The target is a DUF4349 domain-containing protein from Flavobacterium.

Target sequence: MKKIIAVILVVLCNPILHAQDNLNKELNKLFLDLKLELVPDKMMKSSNLKFEKFVRDIPDFQDKETIFLTEFTENKAVKSKIVAGEIQIIQREGNIKQGIYRVVQDLKFQTLEDLQYEYNRLSKQYEKLARYIKTDTNEDGNEYFINHITKTITIKDKLKSIKLDFSYSVPRKKETGYHLFISYSF

Starting minibinder: MKIYKMKEAIKMTKEERIAVLEKTIKESPDNFYIMLNRFKIYDLTEDEIKKLEKKFDEYVKKKKEEKQ

Predicted starting complex, target first:
Amino acid sequence: MKKIIAVILVVLCNPILHAQDNLNKELNKLFLDLKLELVPDKMMKSSNLKFEKFVRDIPDFQDKETIFLTEFTENKAVKSKIVAGEIQIIQREGNIKQGIYRVVQDLKFQTLEDLQYEYNRLSKQYEKLARYIKTDTNEDGNEYFINHITKTITIKDKLKSIKLDFSYSVPRKKETGYHLFISYSF
Amino acid sequence: MKIYKMKEAIKMTKEERIAVLEKTIKESPDNFYIMLNRFKIYDLTEDEIKKLEKKFDEYVKKKKEEKQ
Repeated sequence: MKKIIAVILVVLCNPILHAQDNLNKELNKLFLDLKLELVPDKMMKSSNLKFEKFVRDIPDFQDKETIFLTEFTENKAVKSKIVAGEIQIIQREGNIKQGIYRVVQDLKFQTLEDLQYEYNRLSKQYEKLARYIKTDTNEDGNEYFINHITKTITIKDKLKSIKLDFSYSVPRKKETGYHLFISYSF
Repeated sequence: MKIYKMKEAIKMTKEERIAVLEKTIKESPDNFYIMLNRFKIYDLTEDEIKKLEKKFDEYVKKKKEEKQ
């Protein structure tokens, strides 16, 4: 009797912990299972992915920026075929102490239908998973020239805000292809 | 008009990326947002991004008026 009650109470009393764990797992899944809760140095040490490193000057801020880039064609969170995928982890050296960084992803699809399917599916999925403060959608351009859409989901996590952006544009000509941009930032 | 890949963007200065974006508005406006998304992830400020988007919006509006 007492053991059963304790098990039930633990399951019922921890829905918030399970919801945050599920969100964190799904966020990491979206970014090739990178552990986004870690700082970039530890994140890469815990990953089997191979990264190319770049360092660039940021003159306006008298700072430097380190970029870790990896390419891929498979992502567990994505159902459509990825023609080309790229992730960059971007960290300014002045932000290392704060643990601030961003991760950006560029996904190329074969068709507009795949792009729009993944945009709609993924943005709605993560909007539902996140106990978000707000969602902003900005659609710009027109059907005669260029159509562009951005959805930003602001997620409250332990007294800080995380922004998850989904963005694409529809070129009238196919020359650049069909790209979904996804970013994770503080 | 050259379509820059993300690896190429890493090696460009801010001034070069802004110049390419401004040229893209005039020569290949269909590619503006794809190029902006590739270039804005580095050291473009919010104000610089808004200024470029405003230039693009003004160009599109002008082109619509010329065709009407």

All structures and binding changes here are computed predictions, not measurements.

Problem: Do the binder mutations K7Y and R17P improve complementarity with the target?

Solution: No, predicted binding is far worse. In the parent, the best design so far, Lys7 in helix 1 forms a salt bridge with target Glu52 and rests on Leu69. Tyrosine gives up that charge. Pro17 removes a positive charge near target Arg56 but may disrupt helix 2. The candidate cannot be placed reliably, so these explanations are inferences.

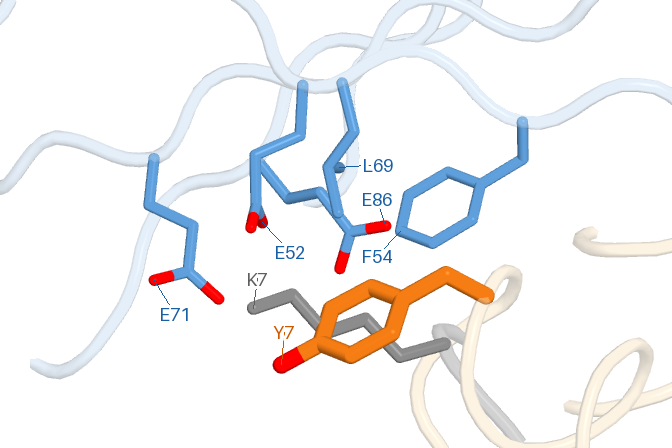
K7Y near target Glu52, Leu69 and Glu86, with the old side chain gray, the new one orange and target residues blue. Only one of the repeated predictions is pictured each time, with dashes for its possible hydrogen bonds; the description keeps to bonds found in a majority of the models.

Problem: Are Y33F, R38Q and F56N together favourable or unfavourable for binding?

Solution: Strongly unfavourable, in the prediction. In the parent's helix 3, Tyr33 lies against target His148 and Ser169, while Arg38 pairs with target Asp106 and hydrogen-bonds to His179. Binder Phe56, in helix 4, covers target Ile146. The candidate sheds a hydroxyl, a charge and an aromatic ring at once, leaving no dependable pose to show which matters.

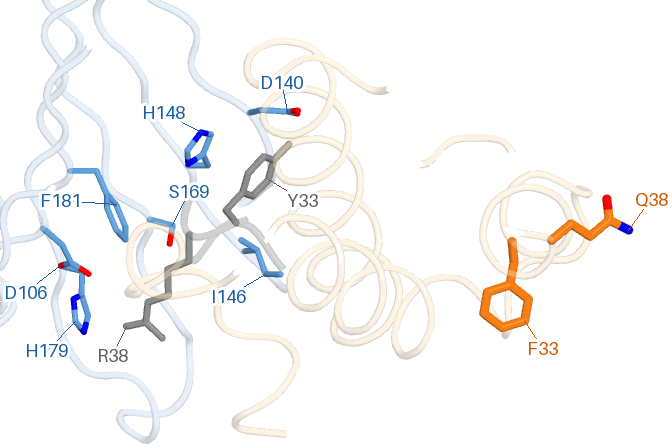
Y33F and R38Q laid onto the parent's pose, near target Asp106, His148, Ser169 and His179.

Problem: Would D43L with V60A tighten or loosen the grip on the target?

Solution: The predicted grip loosens greatly. Leucine cannot keep the salt bridge from binder loop residue Asp43 to target Arg56, and alanine offers target Phe145 less surface than binder Val60 does. Either loss could matter, though the candidate's placement is uncertain.

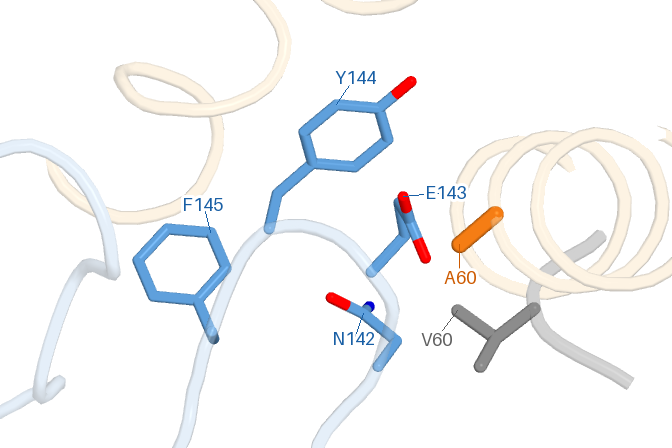
V60A beside target Asn142, Tyr144 and Phe145.

Problem: How do K7D, K11Q and D30E alter the way the binder recognises the target?

Solution: Modelled recognition worsens sharply, and no convincing pose emerges. The parent's Lys11 only grazes target Phe54, and D30E preserves the charge beside target Arg172. That makes K7D a plausible suspect, since it puts an acid where lysine pairs with target Glu52, but it is not tested alone.

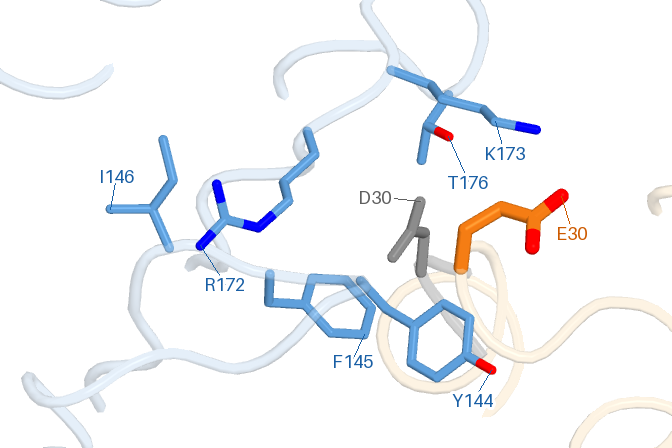
D30E near target Ile146, Arg172 and Lys173.

Problem: True or false: a candidate with K7Y and Y33L would outperform the parent.

Solution: False, it is predicted to fall far short, with no clear docking position. Binder position 7 again loses the charge that suits target Glu52, and leucine may be a poor substitute for the flat ring lying against target His148 and Ser169.

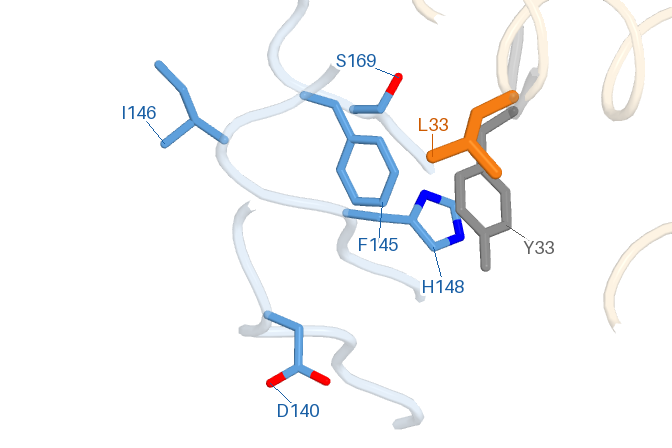
Y33L near target Ile146, His148 and Ser169.

Problem: Do I3T, Y42F and K64P improve the fit at the interface?

Solution: No, predicted binding worsens. The parent's loop residue Tyr42 sits against target Ile67 and Ile90 and hydrogen-bonds to Gln88. Phe42, lacking the hydroxyl, merely brushes target Glu65 and Arg102. Binder Thr3 loses the contact with target Thr176, and Pro64 loses a faint one with target Phe145. A new salt bridge from binder Lys67 to target Glu143 apparently cannot compensate.

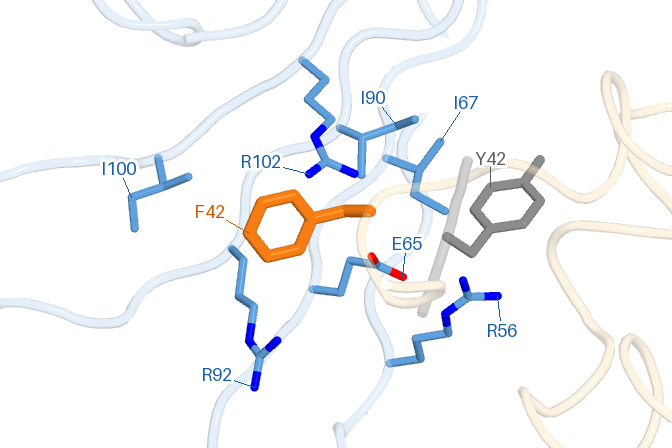
Y42F among target Glu65, Ile67, Ile90 and Arg102.

Problem: Is the combination of Y42F, K63I and K64I favourable or unfavourable?

Solution: The prediction is very unfavourable. Phe42 again lacks the hydroxyl for bonding to target Gln88. The parent's Lys63 and Lys64 hardly reach target Phe145, so isoleucines there may just add exposed greasy surface to helix 4. Without a trustworthy pose, the cause stays open.

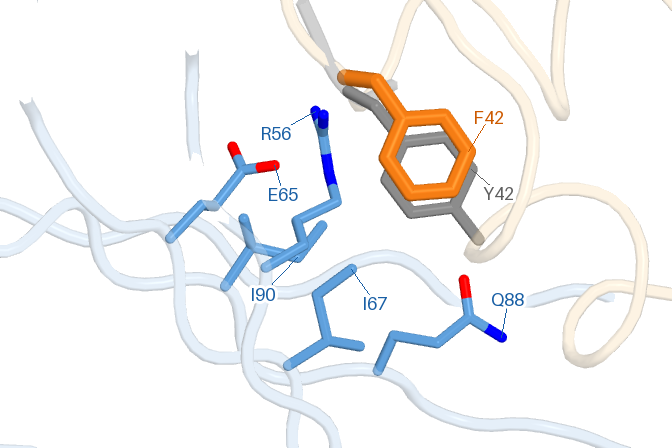
Y42F with target Ile67, Gln88 and Ile90.

Problem: Would I10V, R38I and Y42N tighten or loosen the binder's hold?

Solution: They tighten the predicted hold greatly, and this candidate becomes the parent. Val10, in helix 1, stays on target Phe54 and Ile67 but lets go of Gln88 and Arg56. Binder Ile38 gives up arginine's links to target Asp106 and His179 while staying on Phe181, a natural partner for a hydrophobic side chain. Binder Asn42 hydrogen-bonds to target Glu65 instead of Gln88.

Elsewhere, binder Met6 and Lys7 gain backbone hydrogen bonds to target Glu86, which binder Lys5 now touches too. The smaller side chains may let helix 1 settle against that strand, though no single mutation can take the credit.

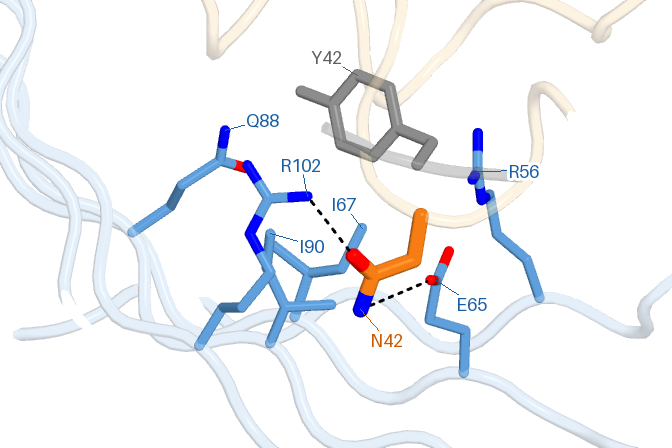
Y42N near target Glu65, Gln88 and Ile90.

Problem: How do K7S, N42F and V60E change recognition of the target?

Solution: Computed recognition becomes much worse, and the pose is unresolved. Serine lacks the charge and reach that binder Lys7 offers target Glu52 and Leu69. Phenylalanine cannot reproduce binder Asn42's hydrogen bond to target Glu65, and V60E puts a charge where valine meets target Asn142. Any of these could contribute.

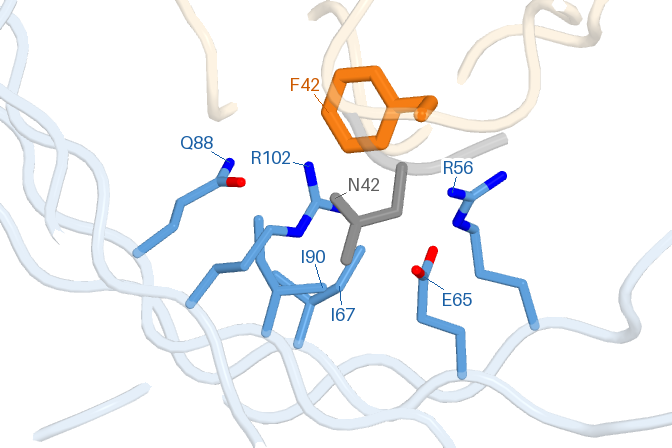
N42F near target Glu65, Ile67 and Ile90.

Problem: True or false: R17P, I41Y and K63E together would beat the parent.

Solution: False, binding is expected to be far weaker. The parent's Lys63 has no lasting target contact, and its Ile41 makes a backbone hydrogen bond to target Arg102. Tyrosine might crowd that loop, or Pro17 might distort helix 2, but the placement is too uncertain to tell.

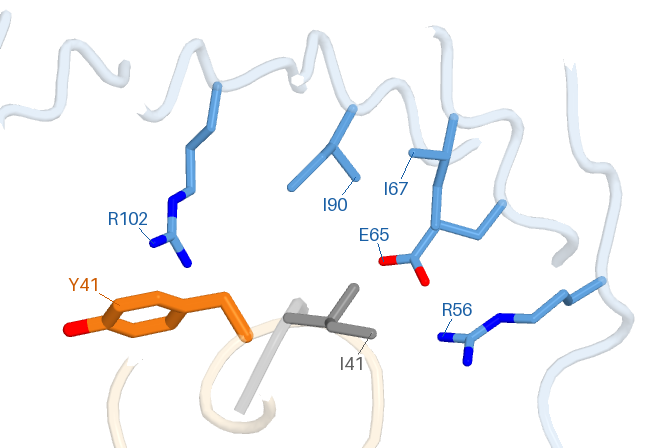
I41Y laid onto the parent's pose, near target Ile90 and Arg102.

Problem: Do R17V and N42Y make the surfaces more complementary?

Solution: No, modelled binding drops steeply. Val17 removes a like charge near target Arg56, which looks helpful on paper. But binder Tyr42 now leans on that arginine, abandoning asparagine's contacts with target Glu65 and Ile90, and binder Asp43 loses its salt bridge to it. The rearranged loop may cost more than the charge relief gains.

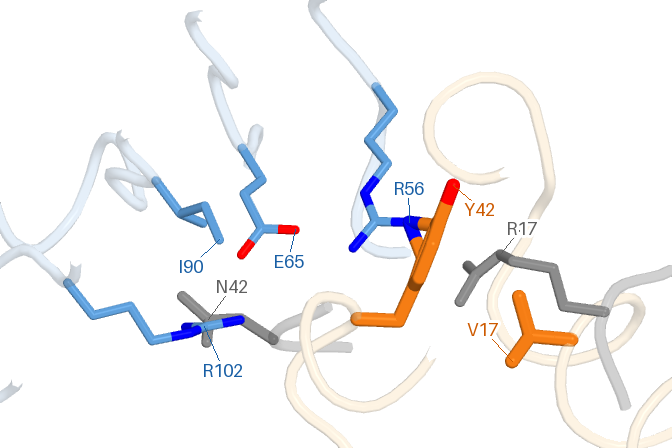
N42Y and R17V with target Arg56, Glu65 and Ile90.

Problem: Is N37I with N42K favourable or unfavourable for binding?

Solution: Highly unfavourable, as computed, with no reliable pose. The parent's Asn37 touches target Phe181, and its Asn42 bonds to target Glu65. Isoleucine beside a ring and lysine beside an acid both sound reasonable, so the contacts do not explain this result.

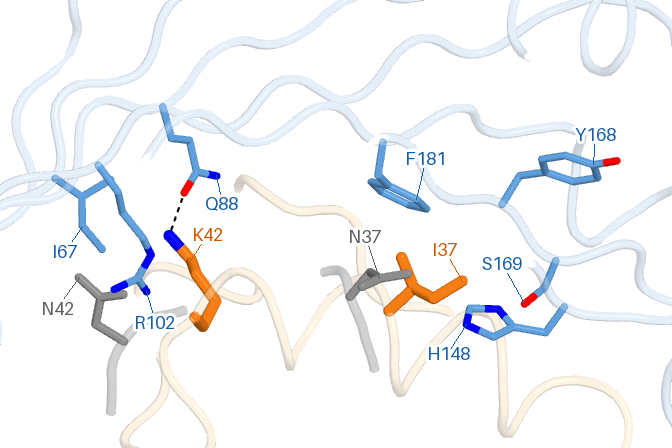
N42K and N37I with target Gln88, Arg102 and Phe181.

Problem: Would K11L and D43W strengthen or weaken the grip?

Solution: They weaken the predicted grip considerably. Leu11 touches target Phe54 just as lysine does. Binder Trp43 lies against target Arg56 and Pro59 but sacrifices the salt bridge, and the hydrogen bonds from binder Met6 to target Glu86 and binder Asn42 to target Glu65 disappear. Added bulk seems a poor trade for these polar links.

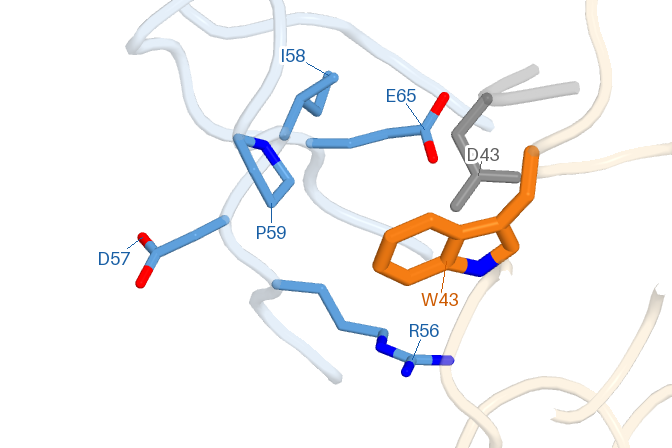
D43W beside target Arg56, Ile58 and Pro59.

Problem: What do V10I, N31D and N42Y do to recognition?

Solution: Predicted recognition worsens. Ile10 recovers its contacts with target Gln88 and Arg56, and binder Asp31 keeps the hydrogen bond to target Thr176. Binder Tyr42 trades target Glu65 for a bond to Gln88 and packing against Arg56 and Ile67. However, binder Lys5 loses its contact with target Glu86, and Met6 its backbone bond there, suggesting that local gains come at the expense of helix 1's seating.

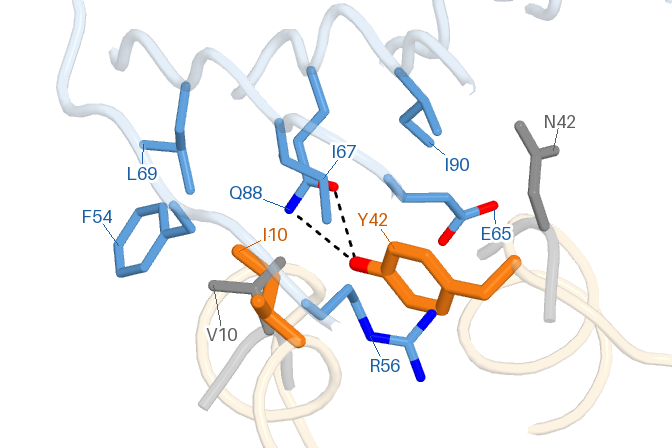
N42Y and V10I among target Phe54, Arg56, Ile67 and Gln88.

Problem: True or false: the M6F, N37Q and K40L candidate would bind better than the parent.

Solution: False, it is predicted to do far worse. Phe6 keeps methionine's partners and adds target Val104, Gln105 and Phe181. Binder Gln37 gains a hydrogen bond to target Ser167, and K40L removes a like charge near target Arg102. Meanwhile, binder Ile41 loses its bond to that arginine and binder Asn42 leaves target Ile90. The contacts do not readily explain so large a drop.

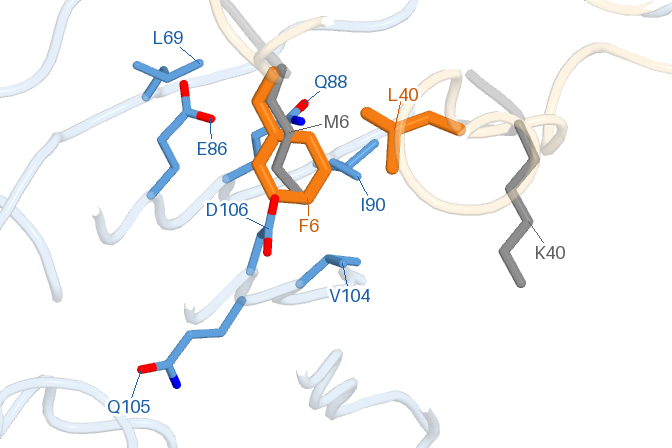
M6F and K40L with target Glu86, Gln88, Val104 and Asp106.

Problem: Do I3P, M6N and K63S improve complementarity?

Solution: No, computed binding is much poorer, with no settled pose. The parent's Ile3 and Lys63 make little contact, whereas its Met6 lies across target Glu86, Gln88 and Asp106. Short, polar asparagine probably cannot fill that space, although Pro3 could also alter the binder's backbone.

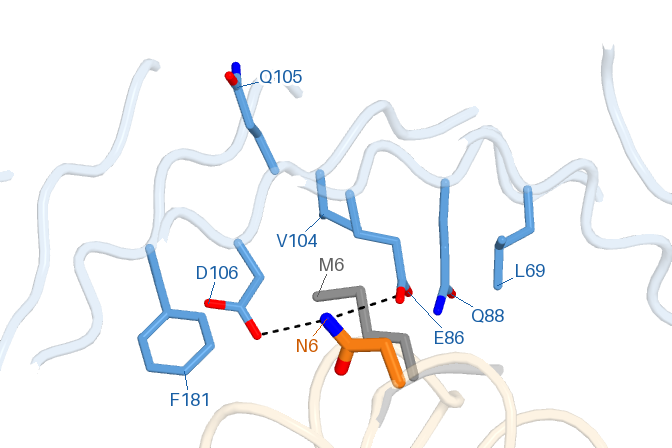
M6N near target Glu86, Gln88 and Asp106.

Problem: Are K7V, I41M and D43E favourable or unfavourable as a set?

Solution: Very unfavourable, by prediction. Val7 keeps contact with target Leu69 and Glu86 but loses the Glu52 salt bridge. Binder Met41 retains the backbone bond to target Arg102 and adds contact with Gln88. Binder Glu43 still pairs with target Arg56, yet its longer side chain brings negative charge close to target Glu65. Poorer electrostatics may be responsible.

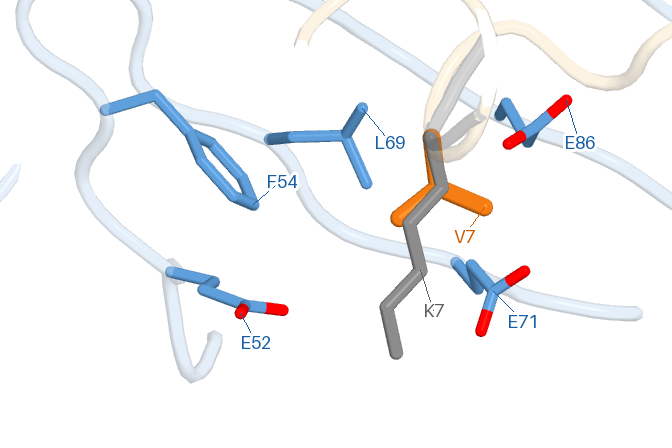
K7V near target Glu52, Leu69 and Glu86.

Problem: Would I41P with N42Y tighten or loosen the grip?

Solution: The predicted grip tightens, and both mutations are kept. Pro41 exchanges the backbone bond to target Arg102 for hydrophobic contact with Ile90 and Val104. Binder Tyr42 leaves target Glu65 to nestle among Arg56, Ile67, Gln88 and Ile90, with a hydrogen bond to Gln88 and a backbone bond to Arg92. Binder Asn37 also gains a bond to target Ser167. Earlier candidates with N42Y fall short, so proline may shape the loop to suit tyrosine, though those candidates carry other mutations too.

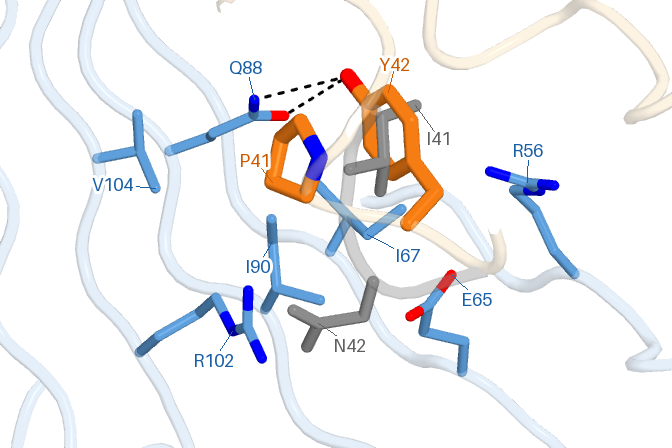
N42Y and I41P among target Ile67, Gln88, Ile90 and Val104.

This last candidate is the best overall, with a confidently modelled interface and far better predicted binding than the start. It carries I10V, R38I and I41P, with position 42 back to tyrosine.

Final sequence: MKIYKMKEAVKMTKEERIAVLEKTIKESPDNFYIMLNIFKPYDLTEDEIKKLEKKFDEYVKKKKEEKQ

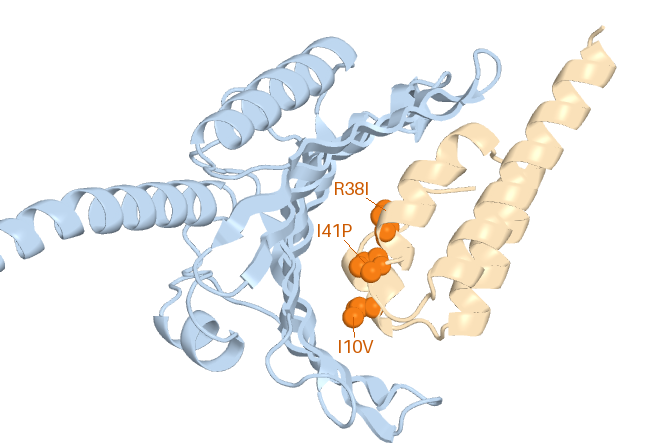
The final complex, with the target pale blue, the binder pale orange and side chains that differ from the start as orange spheres.

So what does this target want? The predictions favour compact hydrophobic side chains against its strands: binder Val10 on target Phe54 and Ile67, binder Ile38 on target Phe181, and binder Pro41 on target Ile90 and Val104. Next to that proline they favour Tyr42, offering a ring to target Ile67 and a hydroxyl to Gln88. They also favour binder Met6 and Lys7 held by backbone bonds to target Glu86, and a short acid, binder Asp43, facing target Arg56. Binder Tyr33, Phe56 and Val60 supply aromatic and aliphatic cover around target Phe145, Ile146 and His148.

The predictions disfavour candidates that replace binder Met6, Lys7 or Asp43, put phenylalanine at position 42, or put proline at position 17. Since every mutation arrives with others, these are warnings about combinations, and extra contacts alone do not guarantee better predicted binding.